Reshaping a nanobody against HypC

A phenylalanine on a strand of HypC, a bacterial hydrogenase maturation factor, lies amid the nonpolar side chains of the nanobody followed here. The structures and every change in binding are computed, not measured.

Target: MCLAIPGKIVEFEEKNGIRIGKVDFGGVTRQVFLDFVPEARVDDFVLVHVGFAISRLDEAEAERTYRALESMGVLDEEPGGGPGPEPDPTR

Starting nanobody: QLQLVESGGGLVQAGGSMRLSCAASGFTGLSVIGWHRQAPGKQRELVAKIAGNGPTVDDSVKGRFTISRDNTKNTVYLQMNSLKVEDTAVYYCAAAVIRGDEVEFYWGQGTQVTVSS

Modelled complex:
């Protein structure tokens, strides 16, 4: 299942001009492309979908989103860096 | 399996235009694809990148270069207008992909762009 999961940027690097963040999803960290959110910095919260940060969240928004996902029982799944193998963005 | 194939380079007079293509095959996940260039005696530098449909170009070429993607062909284009002699370089297509919990970079062989005055 490919959900958008909030996480906190704990490290940042720019490698070959590509912005990459290490994002903490409640104890599990994953590398995430930050190119859609050029203003994001270490300690910011971001919503992550399929390896990309898609928006920046303030702390209250991140907490509300996390609790909503938790209440739905979906946080047992892989954090927003999951497989989402497909594909065709238009079809 | 994972391949990046550049095309479109060559000789052009200053003020001219040229379009580079990067055909990306074997990339099944989301990736950031971009163009880098390396002029003689200089470090390789990012010129433009595209993540999803969101293009970004380096300030040095802003207004002259445009990056775009044709998702039906898995091809990324670099349109270069108002070319200057200092744009002379080998241009490389590159892709950044997440594989497992690592980010990997893949590079094409490069295509020469020569701008004569």
């Amino acid at each position: 299942m490919c959900l958008a999961i909030p996480g906190k940027i704990v490290e940042f690097e720019e490698k070959n001009g590509i912005r990459i963040g290490k994002v903490d999803f409640g104890g599990v960290t994953r590398q995430v492309f930050l190119d859609f959110v050029p203003e994001a910095r270490v300690d910011d919260f971001v919503l992550v979908h399929v390896g990309f940060a898609i928006s920046r969240l303030d702390e209250a928004e991140a907490e509300r989103t996390y609790r909503a996902l938790e209440s739905m029982g979906v946080l047992d799944e892989e954090p927003g860096g999951g497989p989402g193998p497909e594909p065709d963005p238009t079809r | 399996q994972l391949q990046l194939v550049e095309s479109g380079g060559g000789l052009v007079q200053a003020g001219g235009s040229m379009r580079l293509s990067c055909a990306a095959s074997g990339f099944t996940g989301l990736s950031v694809i971009g163009w880098h260039r390396q002029a003689p005696g200089k470090q390789r530098e990012l010129v433009a990148k595209i993540a999803g449909n969101g293009p970004t170009v380096d300030d040095s070429v802003k207004g002259r270069f445009t990056i775009s993607r044709d998702n039906t062909k898995n091809t990324v284009y670099l349109q270069m207008n108002s070319l200057k002699v200092e744009d002379t370089a080998v241009y490389y297509c590159a892709a950044a992909v997440i594989r497992g919990d690592e980010v990997e970079f893949y590079w094409g062989q490069g295509t020469q762009v020569t701008v004569s005055s």

Numbering is sequential along each chain and follows no antibody scheme. That phenylalanine is target F33, and it meets binder V32 in the first binding loop, CDR1, and binder A96, I98 and V103 in CDR3. In CDR2, binder K49 forms a salt bridge with target D35. Every substitution below is in the binder, made on the best design so far and compared with it.

The first step, T28S, alters a CDR1 threonine that grazes target P85 and E86. The substitution is predicted to leave the nanobody binding about as tightly, and it is not kept. Serine still brushes target E86, so the missing methyl group seems to matter little.

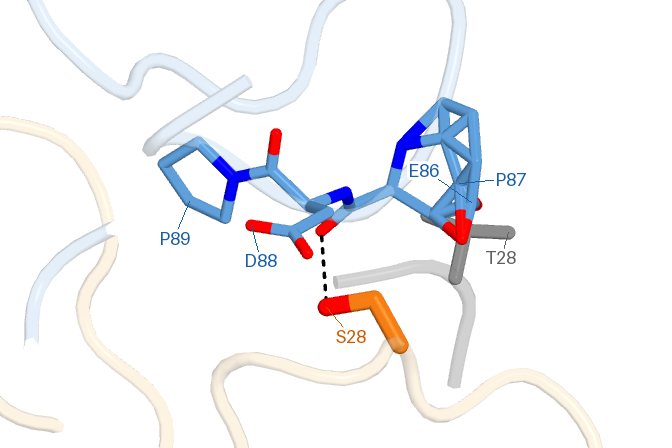
T28S near target E86 to P89, with the old binder laid onto the new pose, the old side chain gray, the new one orange and target residues blue. The close-ups each come from a single predicted structure, whose polar contacts are dashed; the text follows the consensus of the predictions, so the two can differ.

S31A removes the hydroxyl from a CDR1 serine at the edge of target F52. The binder bearing it is expected to engage the target about as tightly as the starting design, which stays. The pose shifts, but alanine makes the same faint contact, suggesting that the hydroxyl is dispensable.

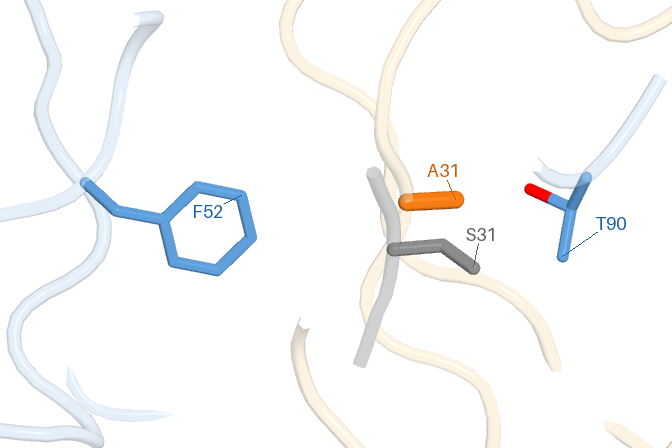
S31A with target F52 and T90.

Next comes S31L+I98K+E102H+F105K. Binder S31 and E102 only skim target F52 and Q31, respectively, whereas I98 rests on target F33 and G51, and F105, also in CDR3, on target K15, N16 and I18. Put simply, the set makes the modelled binder stick far less tightly, and it is dropped. No reliable pose emerges. Putting charged lysines in place of two packed nonpolar residues is a plausible cause, though no substitution is isolated.

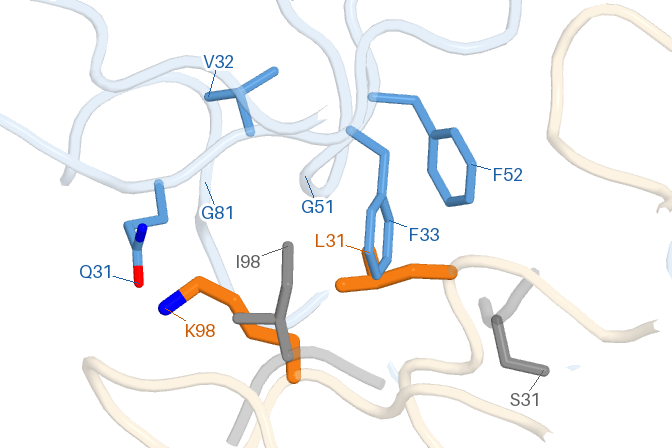
I98K and S31L laid onto the earlier design's pose, near target Q31, F33, G51 and F52.

G54L adds a side chain to a CDR2 glycine with no lasting target contact. By prediction, it leaves the nanobody binding far more tightly, and it is carried forward. Leucine lies against target F36, while binder A51 moves its contact from target F36 to D35 and binder A96 loses target I18. The gain probably comes from shielding an aromatic ring from water.

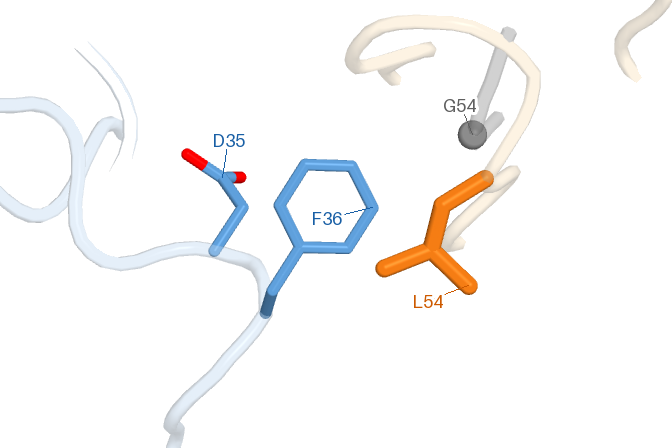
G54L with target D35 and F36.

G52T replaces another CDR2 glycine, which lightly touches target F52. The binder bearing it engages the target, as modelled, about as tightly as the best design so far, so glycine stays. Threonine does settle against target F36 and F52, a reminder that added contacts need not improve predicted binding.

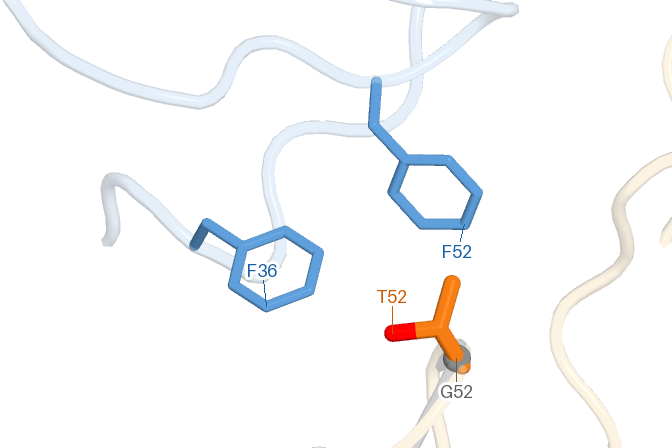
G52T with target F36 and F52.

L54I exchanges the leucine on target F36 for its isomer. This is expected to make the binder stick less tightly, and leucine is retained. Isoleucine still reaches target F36, but the pose shifts and binder K49, A51 and A96 gain packing. The contacts do not explain the loss; branching next to the backbone may fit this loop less well.

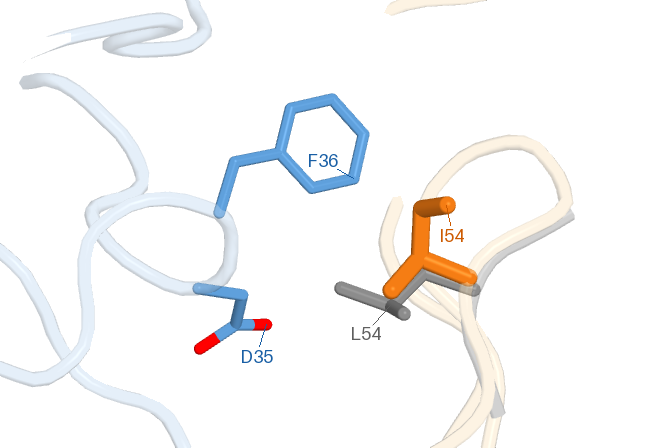
L54I with target D35 and F36.

G29L+V57I+I98P+D101G spans all three loops. Binder G29 grazes target F52 and P87, V57 has no stable contact, I98 lies on target V32, F33 and G51, and D101 brushes target Q31. The combination is predicted to leave binding far weaker and is discarded. Its pose is too uncertain to interpret. Proline is a reasonable suspect, since it removes a packed isoleucine and constrains the backbone, but the others could contribute.

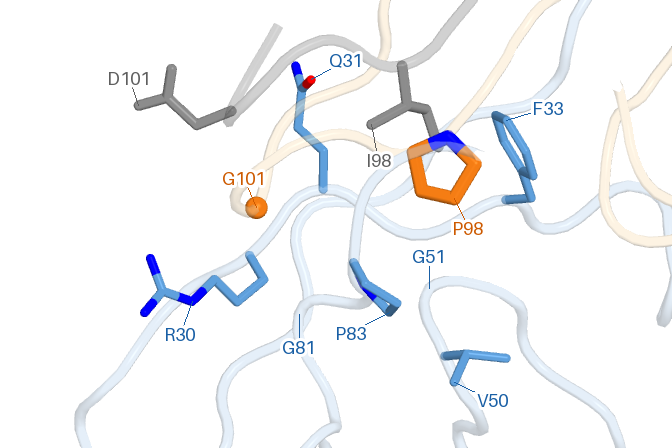
I98P and D101G near target R30, Q31, F33, V50 and G51.

S31P puts proline in CDR1, where serine now skims target F33 and F52. The binder bearing it is computed to engage the target about as tightly as before, and it is not adopted. Proline makes no consistent contact, which fits a peripheral role for this position.

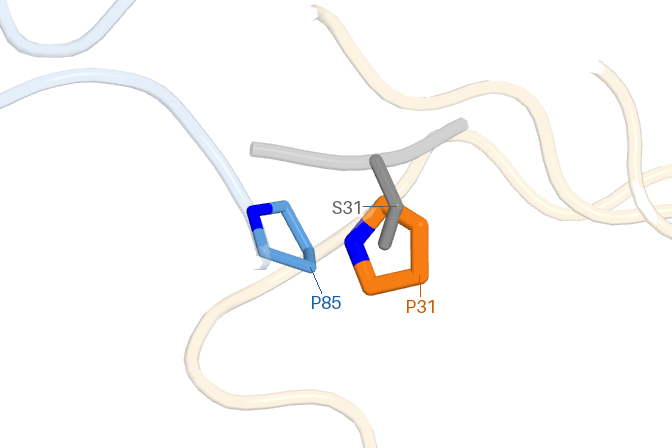
S31P near target P85, with the old binder laid onto the new pose.

L54Y swaps the leucine against target F36 for an aromatic residue. Put simply, the prediction is that this binder sticks less tightly, so leucine stays. Tyrosine also meets target F36, and binder K49 and A51 gain packing, so contacts again offer no explanation. Together with isoleucine, it suggests that leucine's particular size and shape matter.

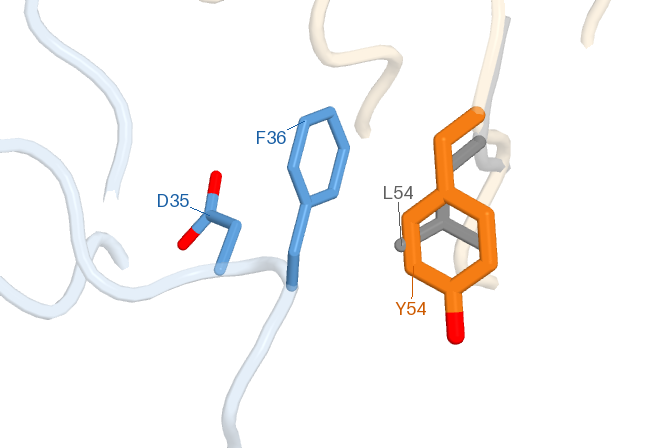
L54Y with target D35 and F36.

D101G, now alone, removes the CDR3 aspartate side chain that sits at the fringe of target Q31. It leaves the modelled nanobody binding more tightly and joins G54L in the best design so far. Glycine forms a backbone-to-backbone hydrogen bond with target Q31, while binder K49 loses its packing on target I18. Glycine's flexibility probably lets the loop align with the target strand. A useful substitution can thus hide within an unfavorable combination.

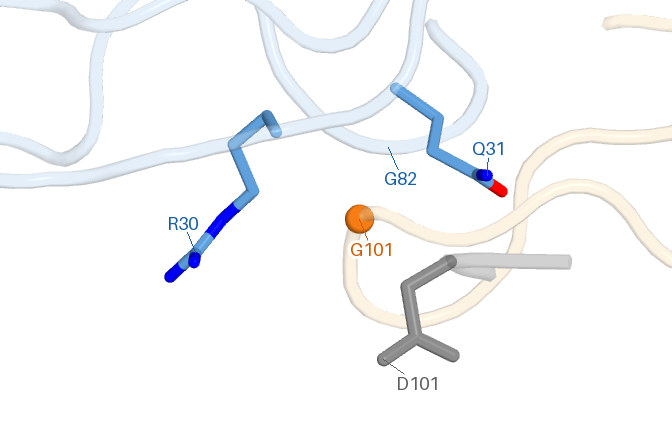
D101G with target R30, Q31 and G82.

In K49Q+N53W+E102H+F105V, the original K49 pairs with target D35 and hydrogen-bonds to the backbone of target G17. Binder N53 and E102 graze target T90 and Q31, respectively, and binder F105 covers target K15, N16 and I18. The binder bearing all four is predicted to engage the target far less tightly and is set aside. No trustworthy pose results. Losing both a salt bridge and an aromatic ring could account for this, but their effects cannot be separated.

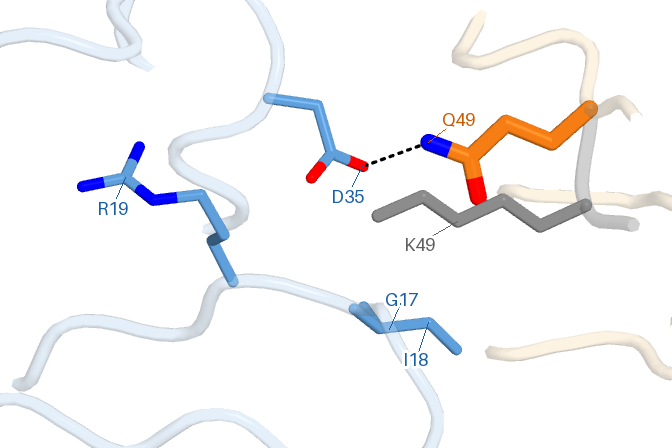
K49Q with target G17, I18, R19 and D35.

G29S+V32K+G52Q+A96I follows. Binder G29 has no lasting contact and G52 brushes target F52, while binder V32 nestles among target I18, F33 and F52, and A96 rests on target F33. The set is expected to make the binder stick far less tightly and is not kept. The pose is unresolved, but a charge at binder position 32 or crowding at 96 might well disrupt this nonpolar patch.

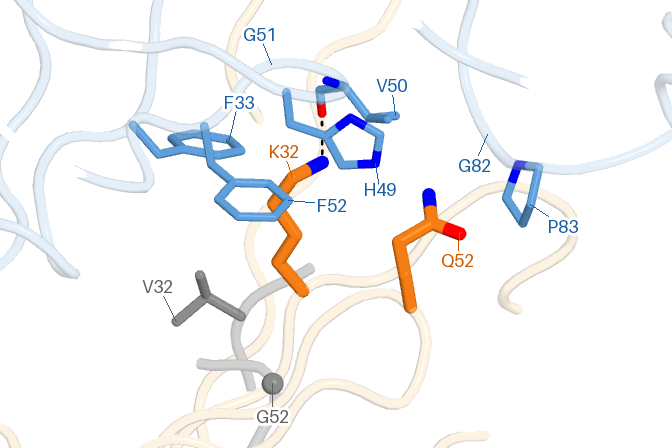
V32K and G52Q near target F33, V50, G51 and F52.

N53D gives a negative charge to a CDR2 position that just reaches target T90. Predicted binding is about as tight as before, and asparagine stays. Aspartate holds no steady contact, although binder F105 picks up target I20. The faint contact with the target's tail appears unimportant.

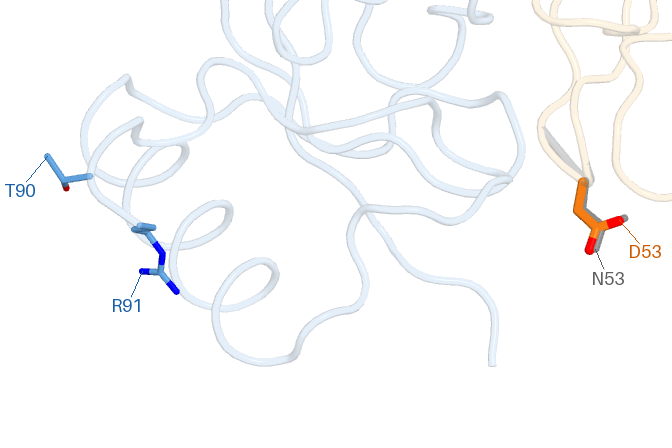
N53D with target T90 and R91.

V57F enlarges a CDR2 valine that has no regular partner on the target. The binder bearing it is computed to engage about as tightly as the best design so far, which stands. Binder F105 again gains target I20, but the new ring finds no partner, presumably because it lies too far away.

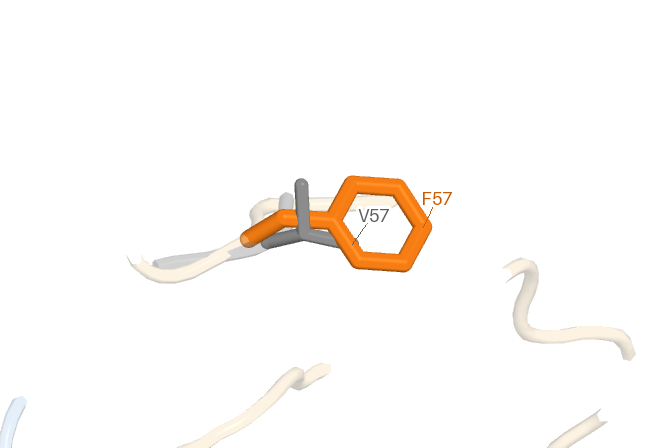
V57F, with no target residue close enough to be drawn.

L30N+I33V+G52L+V57F changes CDR1 and CDR2 together. Binder L30, initially against target V50 and F52, by now has no stable contact, nor do I33 and V57; G52 skims target F52. In plain terms, the set is predicted to make the binder stick more tightly, and all four are carried forward. The pose shifts, binder L52 lies against target F36 and F52, and N30 grazes target F33, V50 and F52. Binder V33 and F57 make no steady contact, and F105 gains target I20.

Leucine spanning two aromatic rings is an attractive explanation. However, threonine reaches the same rings without benefit, so any advantage would have to come from leucine's larger nonpolar surface or from its companions. Only V57F has been tried alone, with little effect, and the credit remains shared.

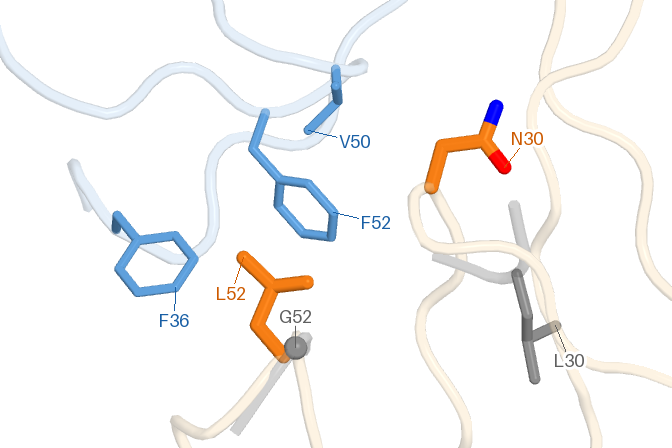
L30N and G52L near target F36, V50 and F52, with the old binder laid onto the new pose.

V32T+I98Q+E102L+F105W acts on the center of the interface. Binder V32 touches target I18, F33 and F52; I98 touches target F33 and G51; E102 brushes target Q31; and F105 covers target K15, N16, I18 and I20. The substitutions leave the modelled nanobody binding less tightly and are dropped. Binder T32 loses target F52, and W105 loses target I20. Binder Q98 trades target G51 for a hydrogen bond to the backbone of target Q31, a residue that binder L102 now leans on. The new contacts apparently fail to repay the lost packing, though no single cause is established.

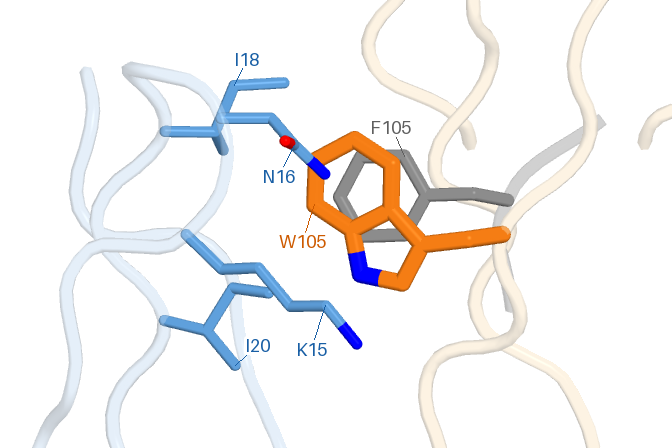
F105W with target K15, N16, I18 and I20.

A96E replaces the small CDR3 alanine on target F33 with glutamate. The binder bearing it is expected to engage the target far less tightly, so alanine stays. Glutamate presses against target I18 and F33. Binder K49 regains target I18, but F105 loses it, and binder L54 loses a contact with target D35. Most likely, a carboxylate is costly to bury among nonpolar residues, and its bulk disturbs the neighbors.

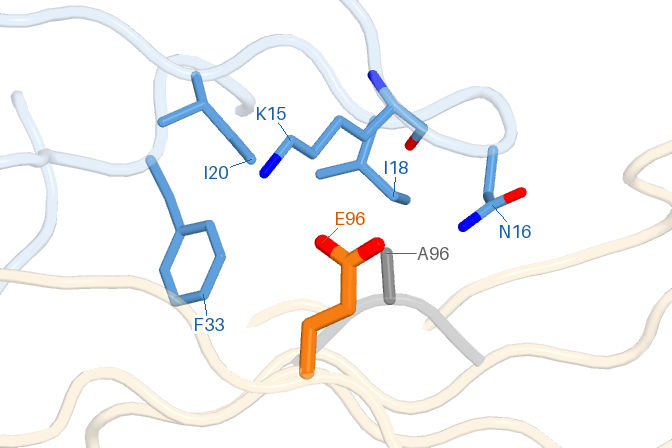
A96E with target K15, N16, I18, I20 and F33.

G29H adds a ring to a CDR1 glycine that grazes target V50 and F52. Put simply, the binder is predicted to stick much as before, and glycine is retained. Histidine only brushes target F52, probably too lightly to matter.

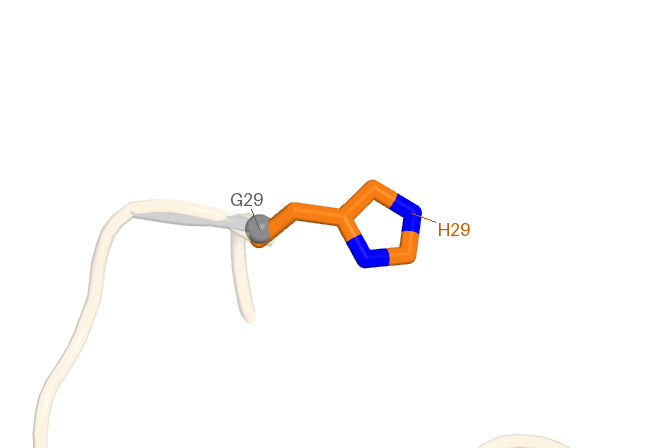
G29H, with no target residue near enough to be drawn.

The best design overall carries L30N+I33V+G52L+G54L+V57F+D101G. It is predicted to bind far more tightly than the starting nanobody, and its interface is modelled with confidence.

Final nanobody: QLQLVESGGGLVQAGGSMRLSCAASGFTGNSVVGWHRQAPGKQRELVAKIALNLPTFDDSVKGRFTISRDNTKNTVYLQMNSLKVEDTAVYYCAAAVIRGGEVEFYWGQGTQVTVSS

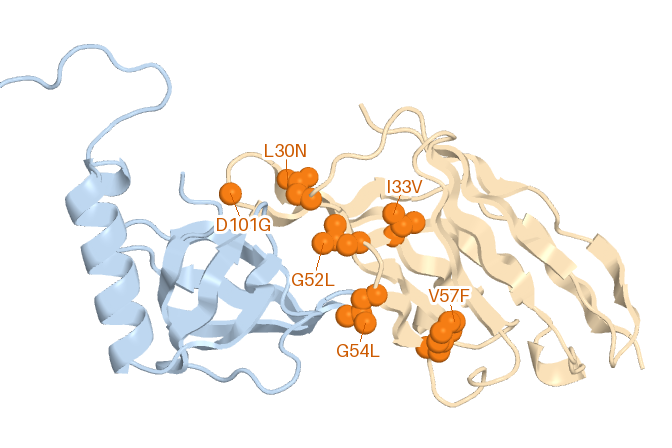
The whole final complex, with the target pale blue, the binder pale orange and the side chains that differ from the start as orange spheres.

For this target, the predictions favor a nonpolar cover over target I18, F33 and F52, supplied by binder V32, a small A96, I98 and V103. Beside it, the ring of binder F105 lies across target K15, N16, I18 and I20, while framework residues H36, L46 and W107 of the binder support the target loop at N16 and G17. Target F36 is best served by leucine at binder position 54, ahead of glycine, isoleucine or tyrosine, and possibly by a second leucine at 52.

The favored polar contacts are specific: binder K49 reaches target D35 and the G17 backbone, and glycine at binder position 101 allows a backbone hydrogen bond with target Q31. Single substitutions tried at binder positions 28, 29, 31, 53 and 57 make little predicted difference. The clearest thing to avoid is glutamate at binder position 96. With less certainty, because the evidence comes from combinations, the predictions also disfavor charged or polar residues at binder positions 32 and 98, proline at 98, and replacing K49 or F105.